Substitutions in a nanobody against a bacterial CBS-domain protein

A surface that mixes charged, polar and greasy groups poses a chemical problem: a binder must cover the greasy parts while compensating any polar group it takes out of water. Such was the site on this target, a bacterial signal transduction protein containing cAMP-binding and CBS domains. Structures and changes in binding were all computational predictions, and none was checked by measurement.

Target sequence: MMRLKEVLESKKGDPVTVLTTATVADAIRAMSERRVGSVMVPYADGSPAGIFTERDVLRLCAEGRTDFANMSIRPCMTCDITTGQPGDTVSETLSTMTAKRFRHMPVVENGKLVGVVSIGDLVKAKLEETAQEAQALREYIHS

Starting nanobody: QVQLVESGGGLVQPGRSLRLSCAASGYTLEKKNMAWYRQAPGKQRELVASIEPRSDTDYADSVKGRFTISRDNGKNTVYLQMNSLKPEDTAVYYCNVNAGEYWGQGTQVTVSS

Here is the predicted structure of the unmutated complex.
Amino acid sequence: MMRLKEVLESKKGDPVTVLTTATVADAIRAMSERRVGSVMVPYADGSPAGIFTERDVLRLCAEGRTDFANMSIRPCMTCDITTGQPGDTVSETLSTMTAKRFRHMPVVENGKLVGVVSIGDLVKAKLEETAQEAQALREYIHS
Amino acid sequence: QVQLVESGGGLVQPGRSLRLSCAASGYTLEKKNMAWYRQAPGKQRELVASIEPRSDTDYADSVKGRFTISRDNGKNTVYLQMNSLKPEDTAVYYCNVNAGEYWGQGTQVTVSS
Repeated sequence: MMRLKEVLESKKGDPVTVLTTATVADAIRAMSERRVGSVMVPYADGSPAGIFTERDVLRLCAEGRTDFANMSIRPCMTCDITTGQPGDTVSETLSTMTAKRFRHMPVVENGKLVGVVSIGDLVKAKLEETAQEAQALREYIHS
Repeated sequence: QVQLVESGGGLVQPGRSLRLSCAASGYTLEKKNMAWYRQAPGKQRELVASIEPRSDTDYADSVKGRFTISRDNGKNTVYLQMNSLKPEDTAVYYCNVNAGEYWGQGTQVTVSS
């Protein structure tokens, strides 16, 4: 059974983060440059303070709040976030993300952010697992 | 049902103090970031102060040293203590919960001699 640790090990690069002193413009630039839909905001001790996403940018625009270079990230990020652990399964994590309708799961170990998995990452991992099971069954049948 | 109840606004003279309250019912504030914003006529809504679940705070430069944001999780309430009020502080003040998930209706603060 595949776990978040293995998904994180197969990904390249560190999680995309901005400091708590960052602006919304900094977060947008980070998302654009790294081609990701979210950034994590860690505290100095490495624990997750919040998450900021493309959907948050859309919401701010809809509210007419667009002076991004002068807007601190902290009041604009979501602090009440659901996190996973490296030992959690892909299936359990997908179920949680689907039920709560979010697309990114921060992964925390010993109070520290160690990575982020997207729903796309987990779907890919599940499809690969399913394909491997199907191949093994096919080989058994033809033996 | 979720409700935000703001109180404490009014008309005061320069140099005086007011304390704004935003009490929530129907959900728990403890794990949420909270903020006060203000909007003067013809201007954009601006951040005044914010407080995170771990009680880390942030303030607009124009209010640093005069305003204090605080939270009381036992009362499910966030406060804004506004000291040394100036005419420039005149605005409608809004409570904001969870990065815009909920907004209060606003309370008028008027600082005038």

Numbering runs sequentially along each chain, without an antibody scheme. At the start, the nanobody's CDR1 lay against target C79 and D80, CDR2 against Y43, D45, S47 and R74, and CDR3 against R59 and C76. Its framework touched target R65 and P75. Every substitution was made in the nanobody, on the best design so far.

The first design carried R54->L in CDR2. The arginine had packed on target Y43, formed a salt bridge with D45 and hydrogen-bonded to S47. The design was predicted to bind far more weakly. No reliable pose emerged, plausibly because leucine can make neither polar interaction.

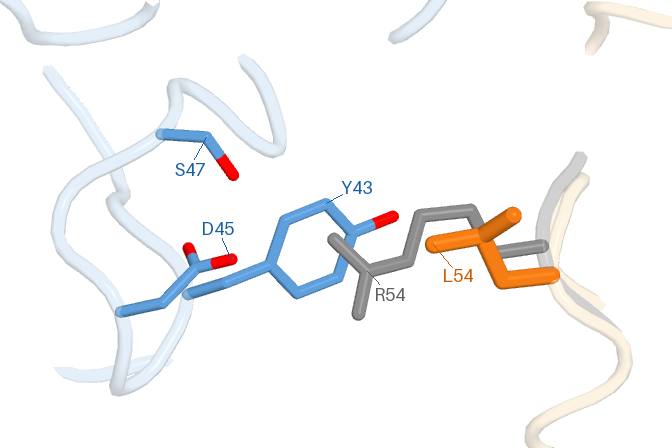
R54->L near target Y43, D45 and S47, with the old side chain in gray, the new one in orange and target residues in blue. Here and below, any dashes link polar atoms that lie close in one sampled model; the text counts only contacts that most of the models share.

G100->I replaced a CDR3 glycine that only grazed target R59 and E63. This design was far inferior by the score. Its placement on the target was uncertain; the loop may need glycine's flexibility or lack room for a branched side chain.

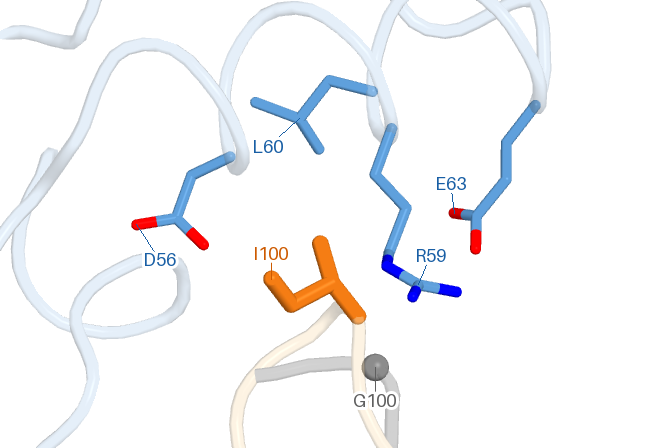
G100->I near target D56, R59, L60 and E63.

In CDR1, K31->I removed a lysine that rested on target D80. A large reduction in affinity was expected. Isoleucine hardly reached C79 and D80, and although nanobody A99 gained contact with target M77, nanobody N33 lost its hydrogen bond to the M77 backbone. The branched side chain may have shifted the loop.

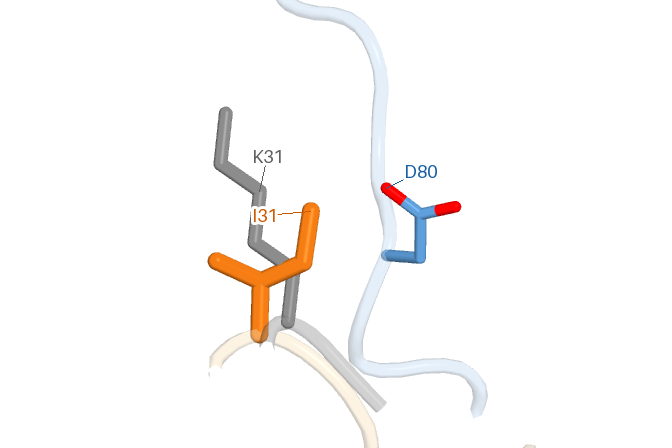
K31->I beside target D80.

D56->E lengthened a CDR2 aspartate that brushed target Y43 and R74. The design was inferior by the score. Glutamate kept only a faint contact with R74, while nanobody N98 gained a hydrogen bond to the target's C79 backbone. These contacts offered no clear explanation.

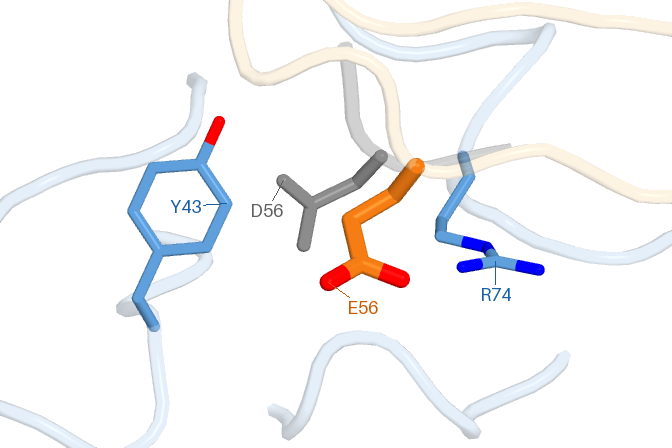
D56->E near target Y43 and R74.

D58->E lengthened another CDR2 aspartate, one just within reach of target S72 and R74. The design was predicted to bind more tightly and became the best so far. Glutamate hydrogen-bonded to S72, though nanobody T57 lost its backbone hydrogen bond to R74. The extra methylene probably brought the carboxylate close enough to the serine.

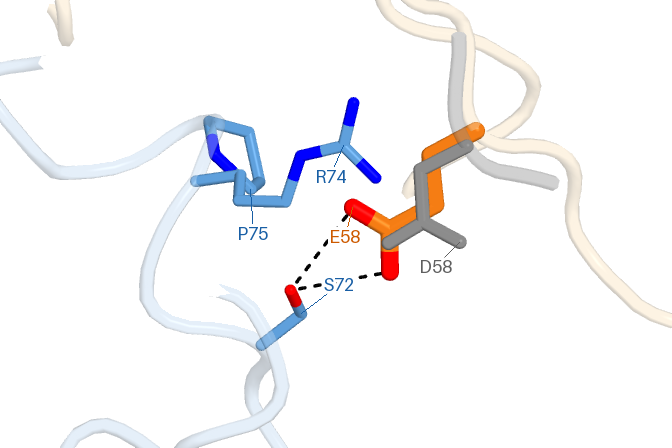
D58->E near target S72, R74 and P75.

With E58 carried forward, A99->R altered a CDR3 alanine that packed on target C76 and M77 and hydrogen-bonded through its backbone to R59. The substitution was expected to reduce affinity. Arginine kept those contacts, formed a salt bridge with the target's D56 and hydrogen-bonded to T78 and the C76 backbone. However, it lay close to the positive R59, and a backbone hydrogen bond between nanobody K31 and target D80 disappeared. Crowding and repulsion may have outweighed the gains.

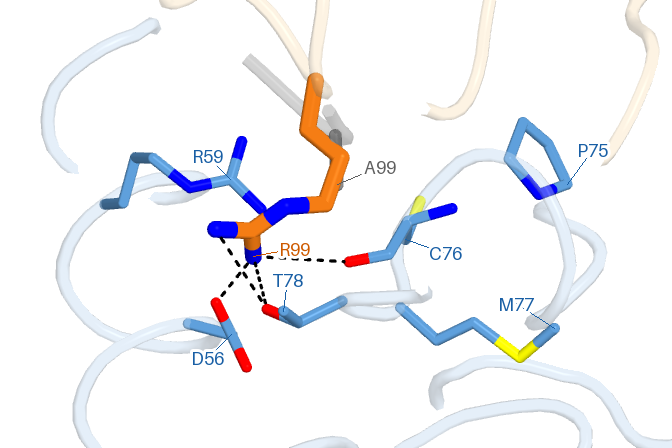
A99->R among target D56, R59, C76, M77 and T78.

R54->S put a small polar residue in place of the arginine that engaged target Y43, D45 and S47. Predicted binding was much weaker. Serine hydrogen-bonded to Y43 alone, apparently lacking the reach and charge to serve the other partners.

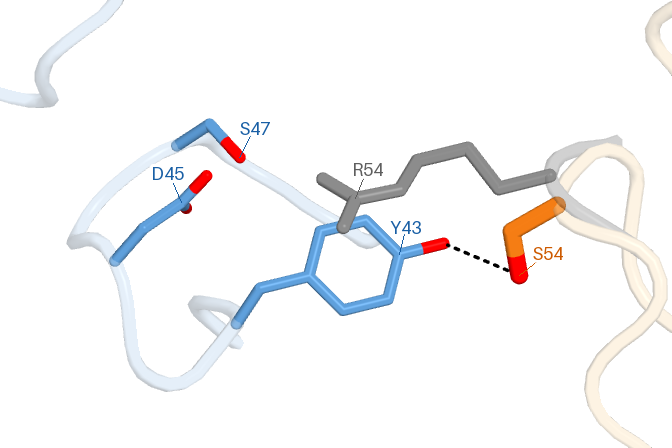
R54->S near target Y43, D45 and S47.

A99->L added nonpolar bulk where alanine met target R59, C76 and M77. By the score, the design was greatly inferior. It yielded no trustworthy pose, suggesting that space here was limited even for an uncharged side chain.

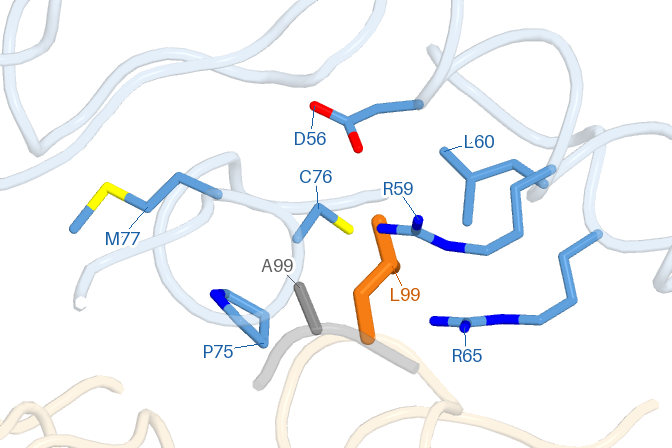
A99->L among target R59, L60, P75, C76 and M77.

N33->S shortened a CDR1 asparagine that packed on target C79 and hydrogen-bonded to the backbone of R74, P75 and M77. The design was predicted to bind more weakly. Serine kept the C79 contact but none of those hydrogen bonds, and the backbone link from nanobody K31 to target D80 was also lost. The longer amide probably suited this stretch of exposed main chain better.

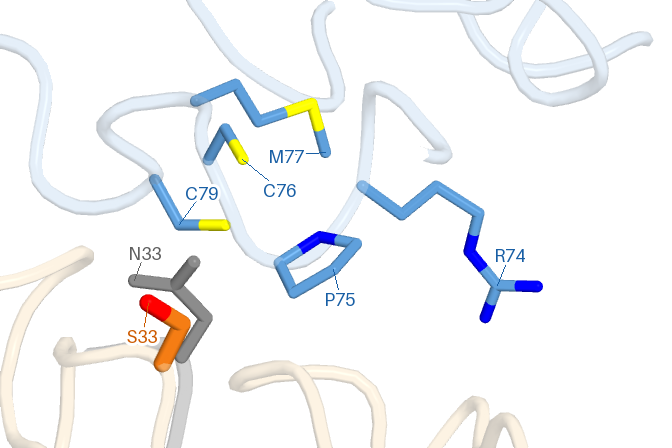
N33->S beside target R74, P75, M77 and C79.

P53->D exchanged a CDR2 proline that lay on target C79. Lower affinity was expected. Aspartate left C79 and only skimmed Y43. Nanobody E58 gained a salt bridge with target R74, and nanobody N98 gained contacts with T78 and C79, but the K31 backbone bond to D80 went. Proline's nonpolar ring and rigidity may both have mattered.

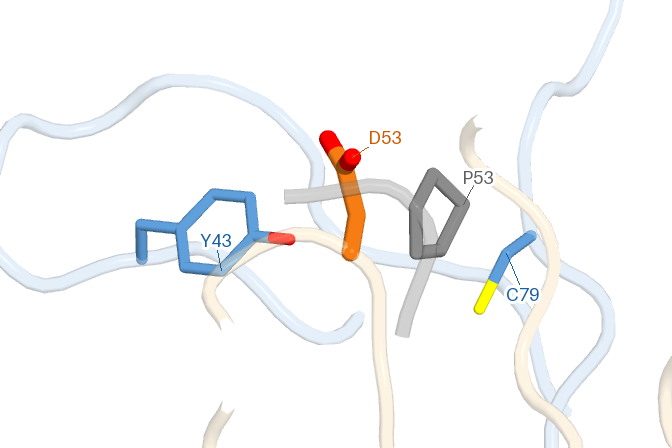
P53->D near target Y43 and C79.

N98->T changed a CDR3 asparagine in light contact with target T78, C79 and D80. The design proved far inferior by the score. Threonine packed on T78 and nanobody S50 on target P75, but nanobody K31 and N33 lost their hydrogen bonds to the backbone of D80 and M77, respectively. Branching at this position may have disturbed the neighbouring CDR1.

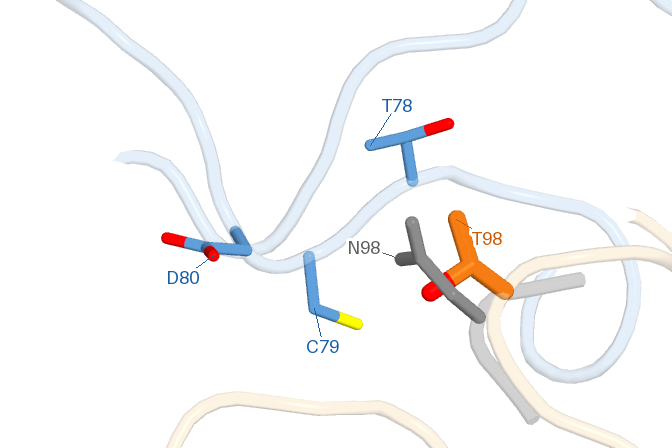
N98->T near target T78, C79 and D80.

R54->V placed a short hydrophobic residue where arginine spanned target Y43, D45 and S47. This was expected to reduce affinity sharply. Valine still packed on Y43, which suggested that covering the ring could not make up for the missing polar bonds.

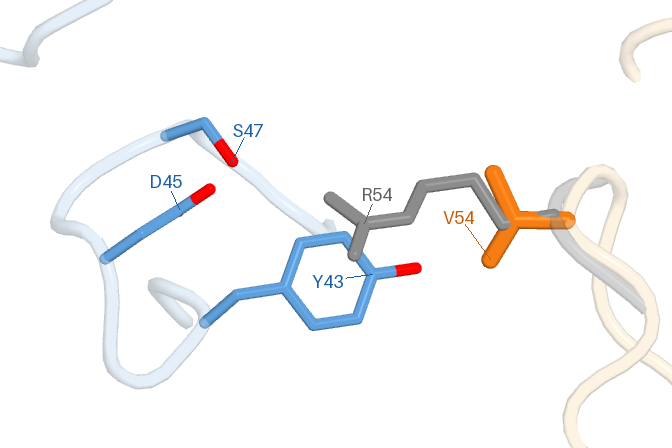
R54->V near target Y43, D45 and S47.

A99->W introduced an indole in place of the methyl group lying against target C76 and M77. Much weaker binding was predicted. No dependable pose was found. Like leucine, the rigid ring probably did not fit, whereas the more flexible arginine could reach polar partners at a smaller cost.

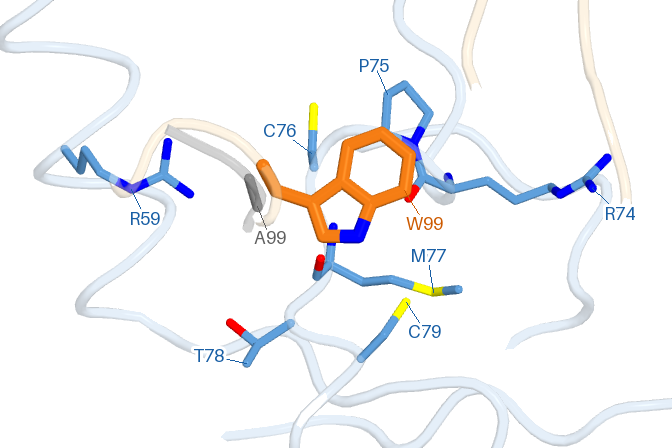
A99->W laid onto the earlier design's pose, near target R59, C76, M77 and T78.

R54->G removed the side chain that contacted target Y43, D45 and S47. The result was far inferior by the score. Glycine made no lasting contact. Nanobody D56 gained a salt bridge with target R74, but nanobody E52 lost its hydrogen bond to Y43, and K31 its backbone bond to D80. Arginine seemed to anchor the loop as well as supply its own contacts.

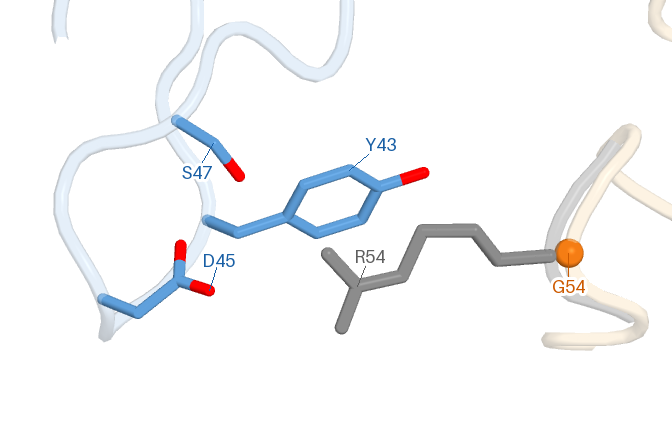
R54->G near target Y43, D45 and S47.

E58->R reversed the charge of the residue hydrogen-bonded to target S72. The design was predicted to bind far more weakly. Arginine kept that bond and packed on R74 and P75, but placed its positive charge beside that of R74. Nanobody D56 and N98 gained contacts, while E52 and K31 lost their hydrogen bonds to target Y43 and D80. Repulsion was the likely cause, since the hydrogen bond to S72 survived.

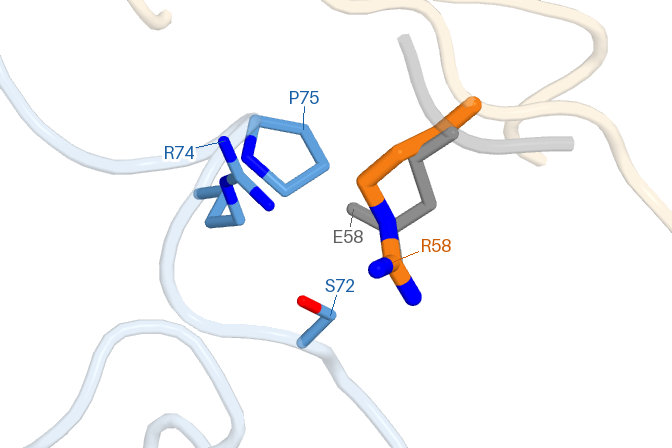
E58->R near target S72, R74 and P75.

E52->L replaced a CDR2 glutamate that hydrogen-bonded to target Y43 and both packed and formed a salt bridge with R74. The substitution was expected to enhance affinity, and this became the best design so far. Leucine packed on R74 and M77. Nanobody S50 settled on target P75, E58 packed on R74, and T57 regained its backbone hydrogen bond to R74. Glutamate's polar bonds may not have repaid the cost of leaving water, whereas leucine suited the methionine and the arginine's hydrocarbon stem.

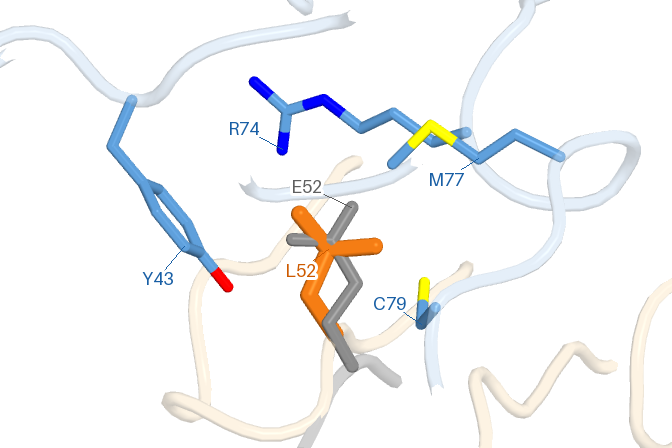
E52->L among target Y43, R74, M77 and C79.

With L52 and E58 in place, D56->E was tried again, the nanobody's aspartate now packing on target Y43. Predicted affinity was essentially unchanged. Glutamate packed on Y43 too. Its earlier penalty had evidently depended on the surrounding residues.

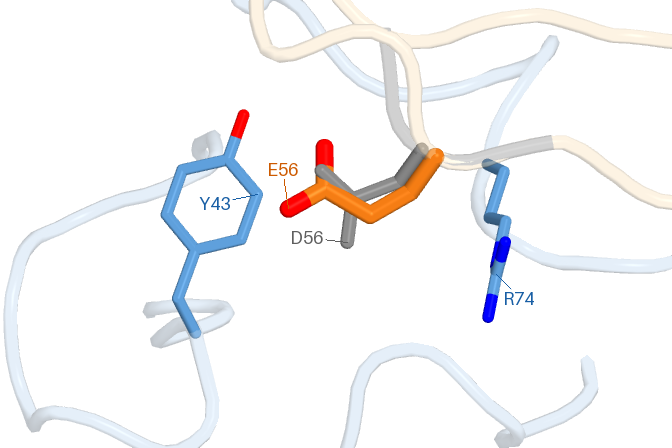
D56->E in the L52 and E58 background, near target Y43 and R74.

K31->G deleted the lysine side chain resting on target D80. The design was comparable by the score and was not carried forward. Glycine made only glancing contact with C79 and D80. Lysine thus appeared dispensable here, and isoleucine's earlier penalty may have come from its shape, although the backgrounds differed.

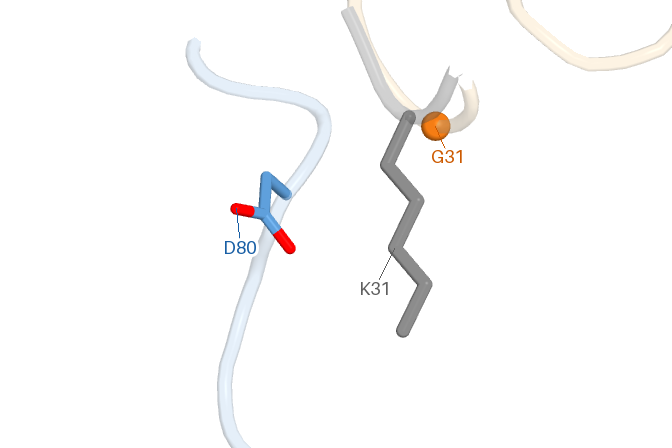
K31->G beside target D80.

The best design overall combined D58->E and E52->L. It was far superior to the start by the score, and its interface was predicted with confidence.

Final nanobody: QVQLVESGGGLVQPGRSLRLSCAASGYTLEKKNMAWYRQAPGKQRELVASILPRSDTEYADSVKGRFTISRDNGKNTVYLQMNSLKPEDTAVYYCNVNAGEYWGQGTQVTVSS

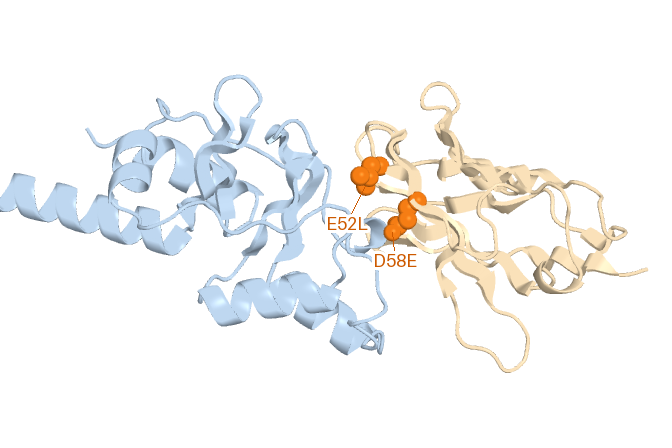
The final complex, with the target in pale blue, the nanobody in pale orange and the side chains of L52 and E58 as orange spheres.

Against this target, the predictions favored an interface carried largely by CDR2: arginine at 54 for target Y43, D45 and S47, a hydrophobic leucine at 52 against R74 and M77, proline at 53 on C79, and glutamate at 58 to reach S72. They also favored asparagine at 33 for the target's exposed backbone, asparagine at 98, and small residues at 99 and 100. In the best design, position 56 tolerated either acid and position 31 tolerated glycine. The K32 salt bridge with target D80 and the framework contacts of Y37 with R65 and L47 with P75 were present but untested.

The predictions argued against shortening or neutralizing R54, adding bulk at 99 or 100, introducing branched side chains at 31 or 98, and bringing positive charge close to target R59 or R74. They favored side chains that fitted the space and preserved neighbouring backbone hydrogen bonds over those that merely added contacts.